# An antibody Fv against endolysin

Our target was an endolysin, one of the enzymes that bacteriophages use to break down the bacterial cell wall. The site was mostly helical, with charged and hydrophobic side chains close together.

The target sequence, possibly a single domain: MMQISSNGITRLKREEGERLKAYSDSRGIPTIGVGHTGKVDGNSVASGMTITAEKSSELLKEDLQWVEDAISSLVRVPLNQNQYDALCSLIFNIGKSAFAGSTVLRQLNLKNYQAAADAFLLWKKAGKDPDILLPRRRRERALFLS

The starting heavy and light variable domains: VH: EVQLEQSGAELMKPGASVKISCKATGYTETFRLIEWIKQRPGHSLEWIGEIITGAGYTYYNEKVKGKVTFTADASSNTAYMQLSSLTSEDSAVYYCARFYNYNTYWGQGTTLTVSS VL: DIELTQSPATLSVTPGDSVSLSCRASQSVDNFLHWYQQKSHESPRLLIKYASQLASGIPSRFSGSGSGTDFTLSINSVETEDFGVYFCQQLYDTPLTFGGGTKLDIK

In silico complex, binder last:
């Protein structure tokens, strides 16, 4: 089965941001690594916790399992590695439910790979900012098409 | 064969509006990102923005906000760019372009001359 | 906006010479950079995609290299059909931007 590549992990860390020291997210939730809120070696994330970059990558790979499961269950056409990595980045950000109803998935399952890539750009809004995610979507589209 | 065919040259007066068309043929998908690019004589290329036909998506370079409006007619596979309140700074060749199947296809260009 | 600076502005060469054209970005654009050729009175033509990949139908005497901020287009043994203007374009961030161009002239 396909897995996100090391390049895909690197690019996703760049898009999401990586912190090796625990912090509180915008909702006050203890967070570490690349948006990780689950346990780290059996311990809840708490103030003062630190991890290595290697551990952060391990946690991200674990946290990507639901993303990779979403691709496996929803995408019915062949993907190359760049396309797969780009989808991982998109789905990690917008969620499985949004992806399932997306024009990206619809076009992809018709083998309209170019149209699927273009549809990434539709997912540009966050909160009240209508375009804040567009630079990220464009980089993900570029990866998908490369 | 994949083609983008643009409308012909325009000679306009300051203050007028103009609408340039870009018709796509040879494409199999109906959902298409079309880029618009401006080139003034002796200058480089300047990205104006883009539209995805059939999706209600447009995005404009901040430098042209309020000057340019993109529309499309999915039934005729045609994208449009309207420029308003024309000035001599709008005199240029305007291109539509689409990255498709690992290549970029360009329209032939539409020359706009704004002169009093 | 990401600024692309091309050098030299003009390069005069004799057919058969080999040349390198520079494009420098104001910040990293990874490999999300294309090269275009524009001959007089024509639309641009894609030469190199994603920094180093030769576009379909482009002669192998063209090649691209670089990543991040520094990019090079190389033409091995220039032919008379290669004279024109060369532009780089980044697709990393909006607005998409082009370099100022390098004009390749016959000496």

Numbering ran sequentially along each chain, with no antibody scheme. Every structure and binding effect here came from computation, not experiment. Each variant was made from the best design so far, the template, and compared with it.

## Aromatic contacts and CDR-H1

We began with heavy Y59W, where the tyrosine lay against target D131 and L134. By the model, the variant was far less likely to bind. Tryptophan kept only L134, and heavy F31 lost target D118, although heavy Y57 gained a hydrogen bond to target R138. The larger ring may have fitted poorly here.

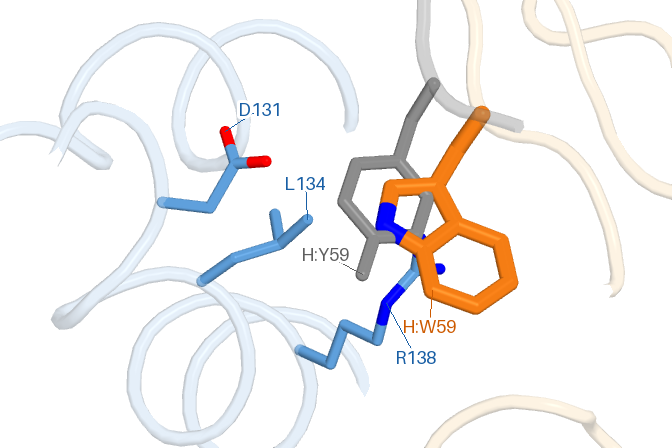
Heavy Y59W near target D131, L134 and R138, with the old side chain gray, the new one orange and target residues blue. The close-ups each come from a single predicted structure, whose polar contacts are dashed; the description keeps to bonds found in a majority of the models.

Next came heavy Y102L with light F32S. The tyrosine grazed target L145, while the phenylalanine covered target R139, A142 and L143. This pair was predicted to be strongly deleterious. The model could not place the complex with confidence, so we had no contacts to interpret and could not assign the loss to either replacement.

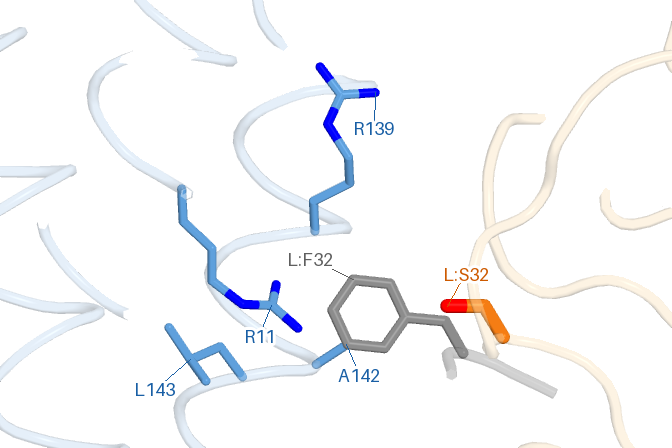
Light F32S with target R11, R139, A142 and L143.

Heavy R32Q replaced an arginine that only brushed target D118. The variant was more likely to bind, by the model, and became the template. Glutamine made no lasting contact, and heavy L33 lost its backbone hydrogen bond to D118, so the contacts did not explain the gain. Perhaps shedding a positive charge helped against a site rich in arginine.

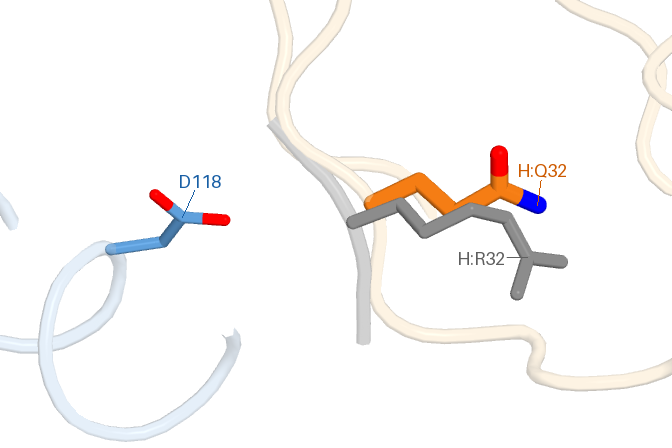
Heavy R32Q beside target D118.

## Around target R138 to A142

We then came to heavy F99E with light T94Y. The phenylalanine rested on target L145, its backbone hydrogen-bonded to target Q114, and the threonine met target L134 and R138. The prediction was beneficial, and both replacements were carried forward.

Glutamate kept the backbone bond and formed a salt bridge with target R141, while tyrosine extended its reach to target P135. Heavy E35 also paired with R138, and heavy Y57 reached L134. Better charge matching and broader packing could each have contributed.

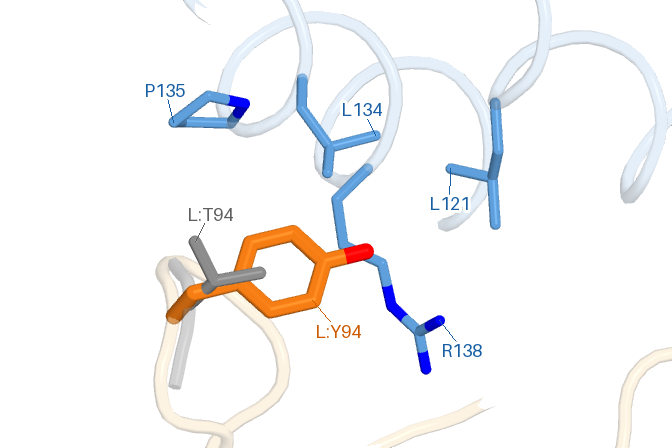
Light T94Y among target L121, L134, P135 and R138.

Light F32D put an acid in place of the ring over target R139, A142 and L143. It was predicted to be neutral, so the template stayed. Aspartate hardly reached R139 and A142. Backbone hydrogen bonds from heavy E99 to target Q114 and from light Y92 to R139 disappeared, while light Y94 gained a hydrogen bond to target R138. Attraction to nearby arginines may have offset the lost packing; either way, the ring seemed dispensable.

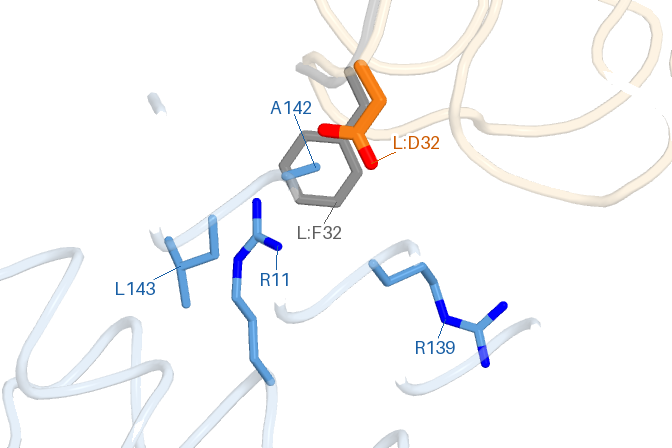
Light F32D with target R11, R139, A142 and L143.

The next variant combined heavy Y100K, at a tyrosine touching target Q114, with light L91F, at a leucine just within reach of target R138 and A142. The model made this one more likely to bind, and it became the template.

Lysine only skimmed Q114, but phenylalanine settled against A142. Light Y50 gained a hydrogen bond to the A142 backbone, and light Y94 one to R138, while heavy E99 lost its bond to Q114 and light F32 lost target L143. A closer fit around the small alanine was a plausible reason, though neither replacement was tested alone.

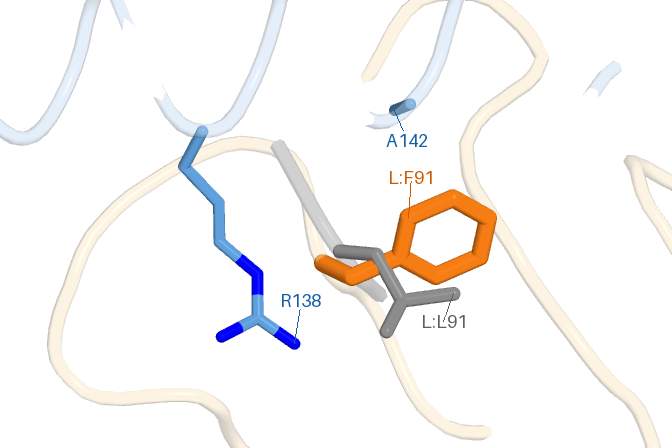
Light L91F beside target R138 and A142.

## The heavy-chain flank and the light-chain loops

Heavy E29Q removed a charge that by now lay only loosely against target A115. The predicted effect was neutral, and the replacement was not kept. Glutamine brushed target N112 and A115, suggesting a peripheral position where the charge mattered little.

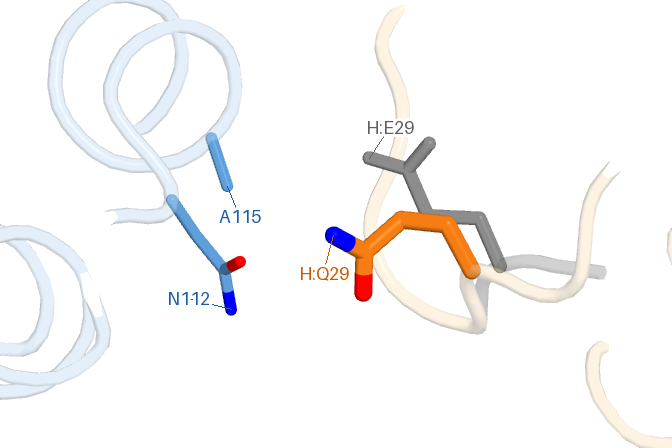
Heavy E29Q near target N112 and A115.

Heavy E50Y came with heavy Y57W. The glutamate formed a salt bridge with target R138, and the tyrosine spread across target L121, L122, K124 and L134. Together they were predicted to be deleterious. The new tyrosine touched L121 but gave up the salt bridge, and tryptophan retained only L122. Heavy Y102 also lost target L145, and light L96 lost R138. The added bulk probably disturbed the fit, on top of the lost charge pair.

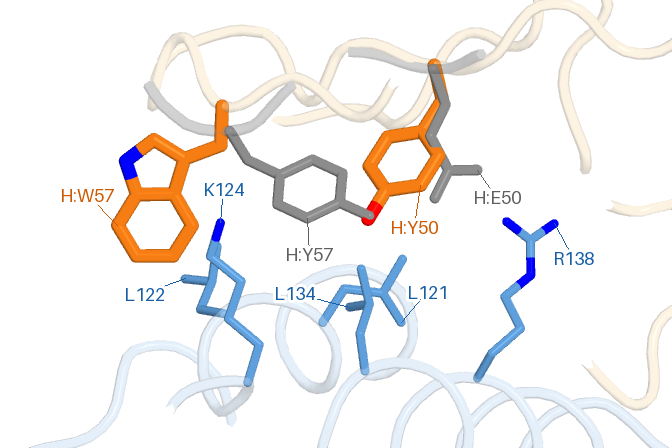
Heavy Y57W and E50Y with target L121, L122, K124, L134 and R138.

Light Y92F took the hydroxyl off a residue that leaned on target R139 and hydrogen-bonded to it through the backbone. By the model, binding was about as likely as before, and the template stood. Both interactions survived, presumably because neither needed the hydroxyl.

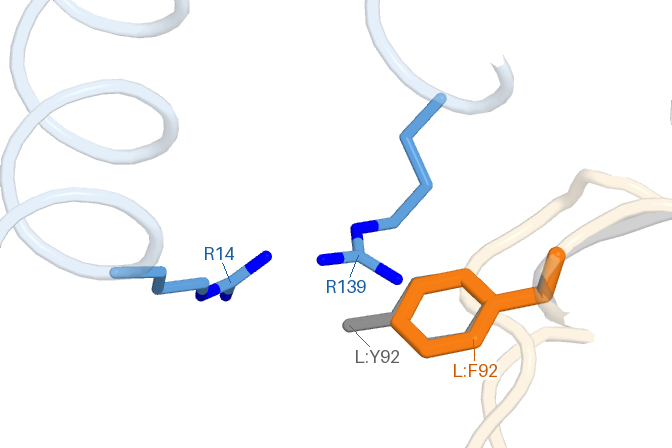
Light Y92F near target R14 and R139.

We moved on to light D30S with light L96T. The aspartate formed salt bridges with target R11 and R14, and the leucine lay against target R138. This variant was much less likely to bind, by the model. The Fv shifted, leaving serine faintly touching target K124 and threonine scarcely meeting R138. Losing the salt bridges may have released an anchor, but the smaller residue at light 96 could also have mattered.

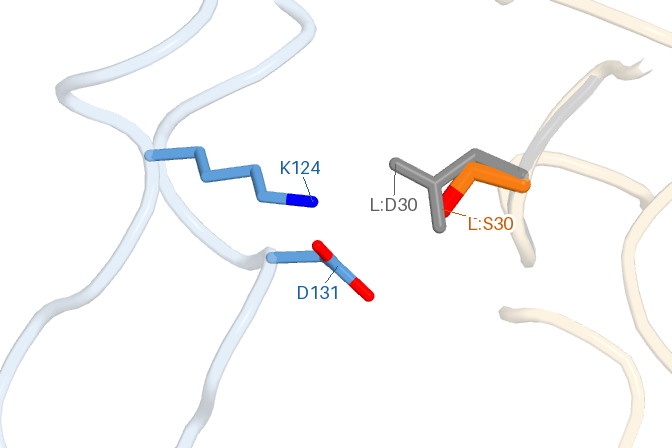
Light D30S near target K124 and D131, with the old binder laid onto the new pose.

## Heavy-chain charges and the patch at target L122

Heavy E35G and heavy Y57F altered the other glutamate paired with target R138 and the ring across target L121, L122, K124 and L134. The pair came out neutral in the prediction and was not adopted. Glycine had no stable contact, while phenylalanine preserved the whole patch. The ring apparently sufficed, and heavy E50 may have satisfied R138 without help.

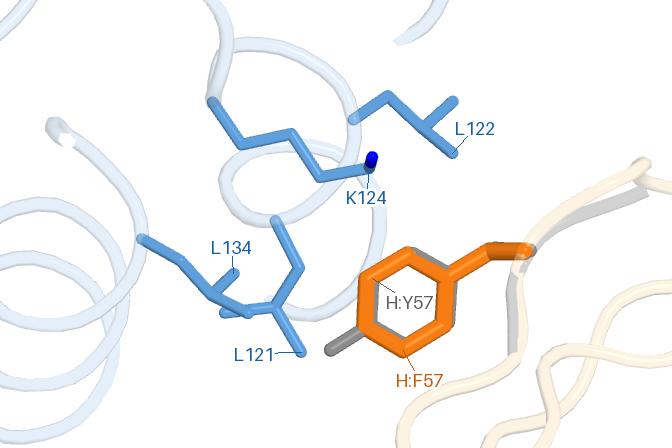
Heavy Y57F against target L121, L122, K124 and L134.

Heavy Y57K changed that same ring, this time alongside heavy E99L, at the glutamate bridging to target R141. The prediction was deleterious. Lysine held only target L122, and leucine made glancing contact with target Q114, R141 and L145. Both the lost aromatic coverage and the lost salt bridge were plausible causes.

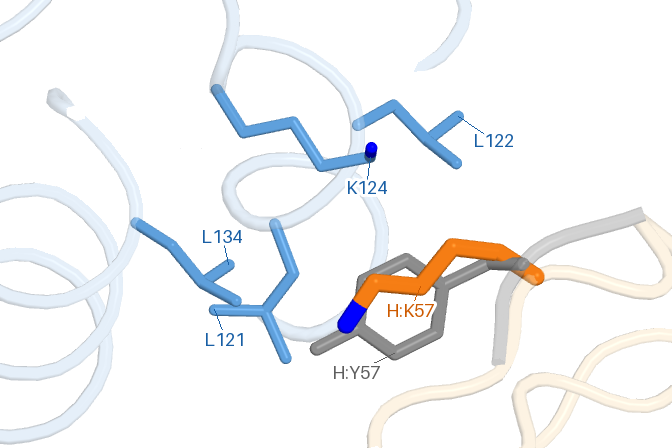
Heavy Y57K with target L121, L122, K124 and L134.

Heavy E99K, on its own, reversed the charge facing target R141. The model rated the variant less likely to bind. Lysine lay along target Q114 and L145, but the salt bridge was gone. This single replacement suggested that the position favored an acid over a base.

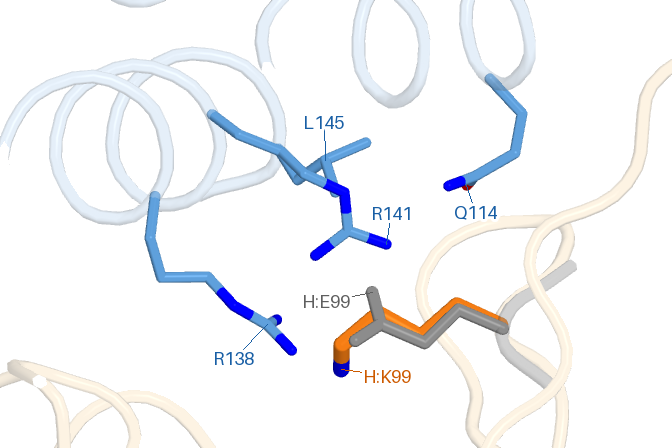
Heavy E99K near target Q114, R138, R141 and L145.

Heavy F31K was paired with heavy L33F. The original phenylalanine nestled among target T103, A115, D118, A119 and L122, and the leucine touched D118 and target L121. This combination was predicted to be deleterious. Lysine found no steady partner, and light F32 lost target R11, although the new phenylalanine added target R138 and R141 to the leucine's contacts. Vacating the hydrophobic niche may have outweighed that addition.

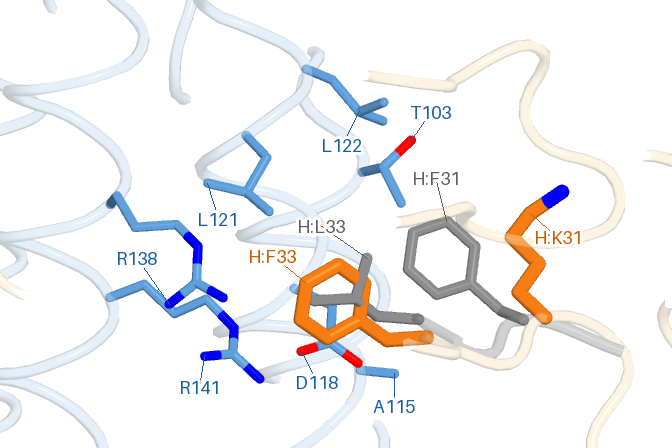
Heavy L33F and F31K with target T103, A115, D118, L121, L122, R138 and R141.

Heavy E29F with heavy E99L replaced the glutamate grazing target A115 and the one paired with target R141. By the model, binding became far less likely. The Fv moved: phenylalanine had no consistent contact, and leucine landed on target L74, V75 and R76. Heavy F31 lost target D118, heavy Y102 lost target L145, and light D30 lost its salt bridge to target R14. Exchanging both acids for hydrophobic residues may have weakened the attraction that oriented the Fv.

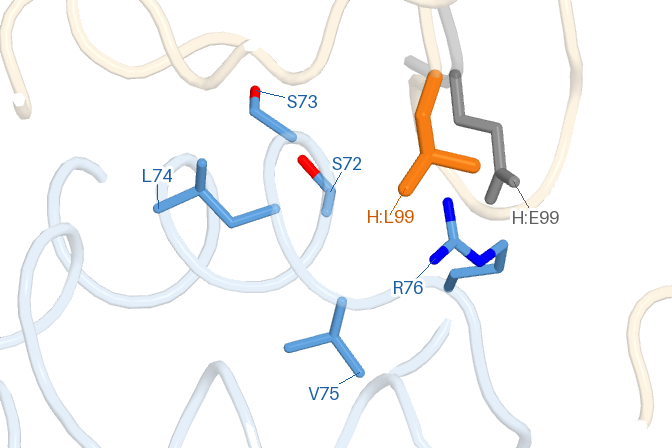
Heavy E99L near target S72, S73, L74, V75 and R76, with the old binder laid onto the new pose.

## The whole interface

The best design carried heavy R32Q, F99E and Y100K with light L91F and T94Y. By the model, it was far more likely to bind than the start, and its interface was predicted with confidence.

Its sequences: VH: EVQLEQSGAELMKPGASVKISCKATGYTETFQLIEWIKQRPGHSLEWIGEIITGAGYTYYNEKVKGKVTFTADASSNTAYMQLSSLTSEDSAVYYCAREKNYNTYWGQGTTLTVSS VL: DIELTQSPATLSVTPGDSVSLSCRASQSVDNFLHWYQQKSHESPRLLIKYASQLASGIPSRFSGSGSGTDFTLSINSVETEDFGVYFCQQFYDYPLTFGGGTKLDIK

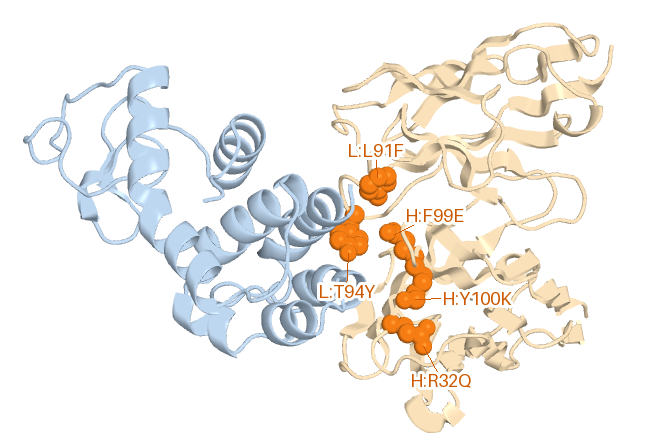
The final complex, with the target pale blue, the binder pale orange and side chains that differ from the start as orange spheres.

So what did this target want? The predictions favored acids facing its arginines: heavy E99 at R141, heavy E50 at R138, and light D30 at R11 and R14, although the last two were changed only in pairs. They also favored aromatic coverage: heavy F31 near target A115 and A119, tyrosine or phenylalanine at heavy 57 over the target's leucines, heavy Y59 and light Y94 around target L134, and light F91 against target A142. Of these rings, only Y59 was tested alone.

Heavy 29 and 35 and light 32 and 92 tolerated some change. The predictions argued against tryptophan at heavy 59 and lysine at heavy 99 and, less directly, against crowding CDR-H2, putting lysine in place of the rings at heavy 31 and 57, or stripping away the acids that faced target R11, R14 and R141.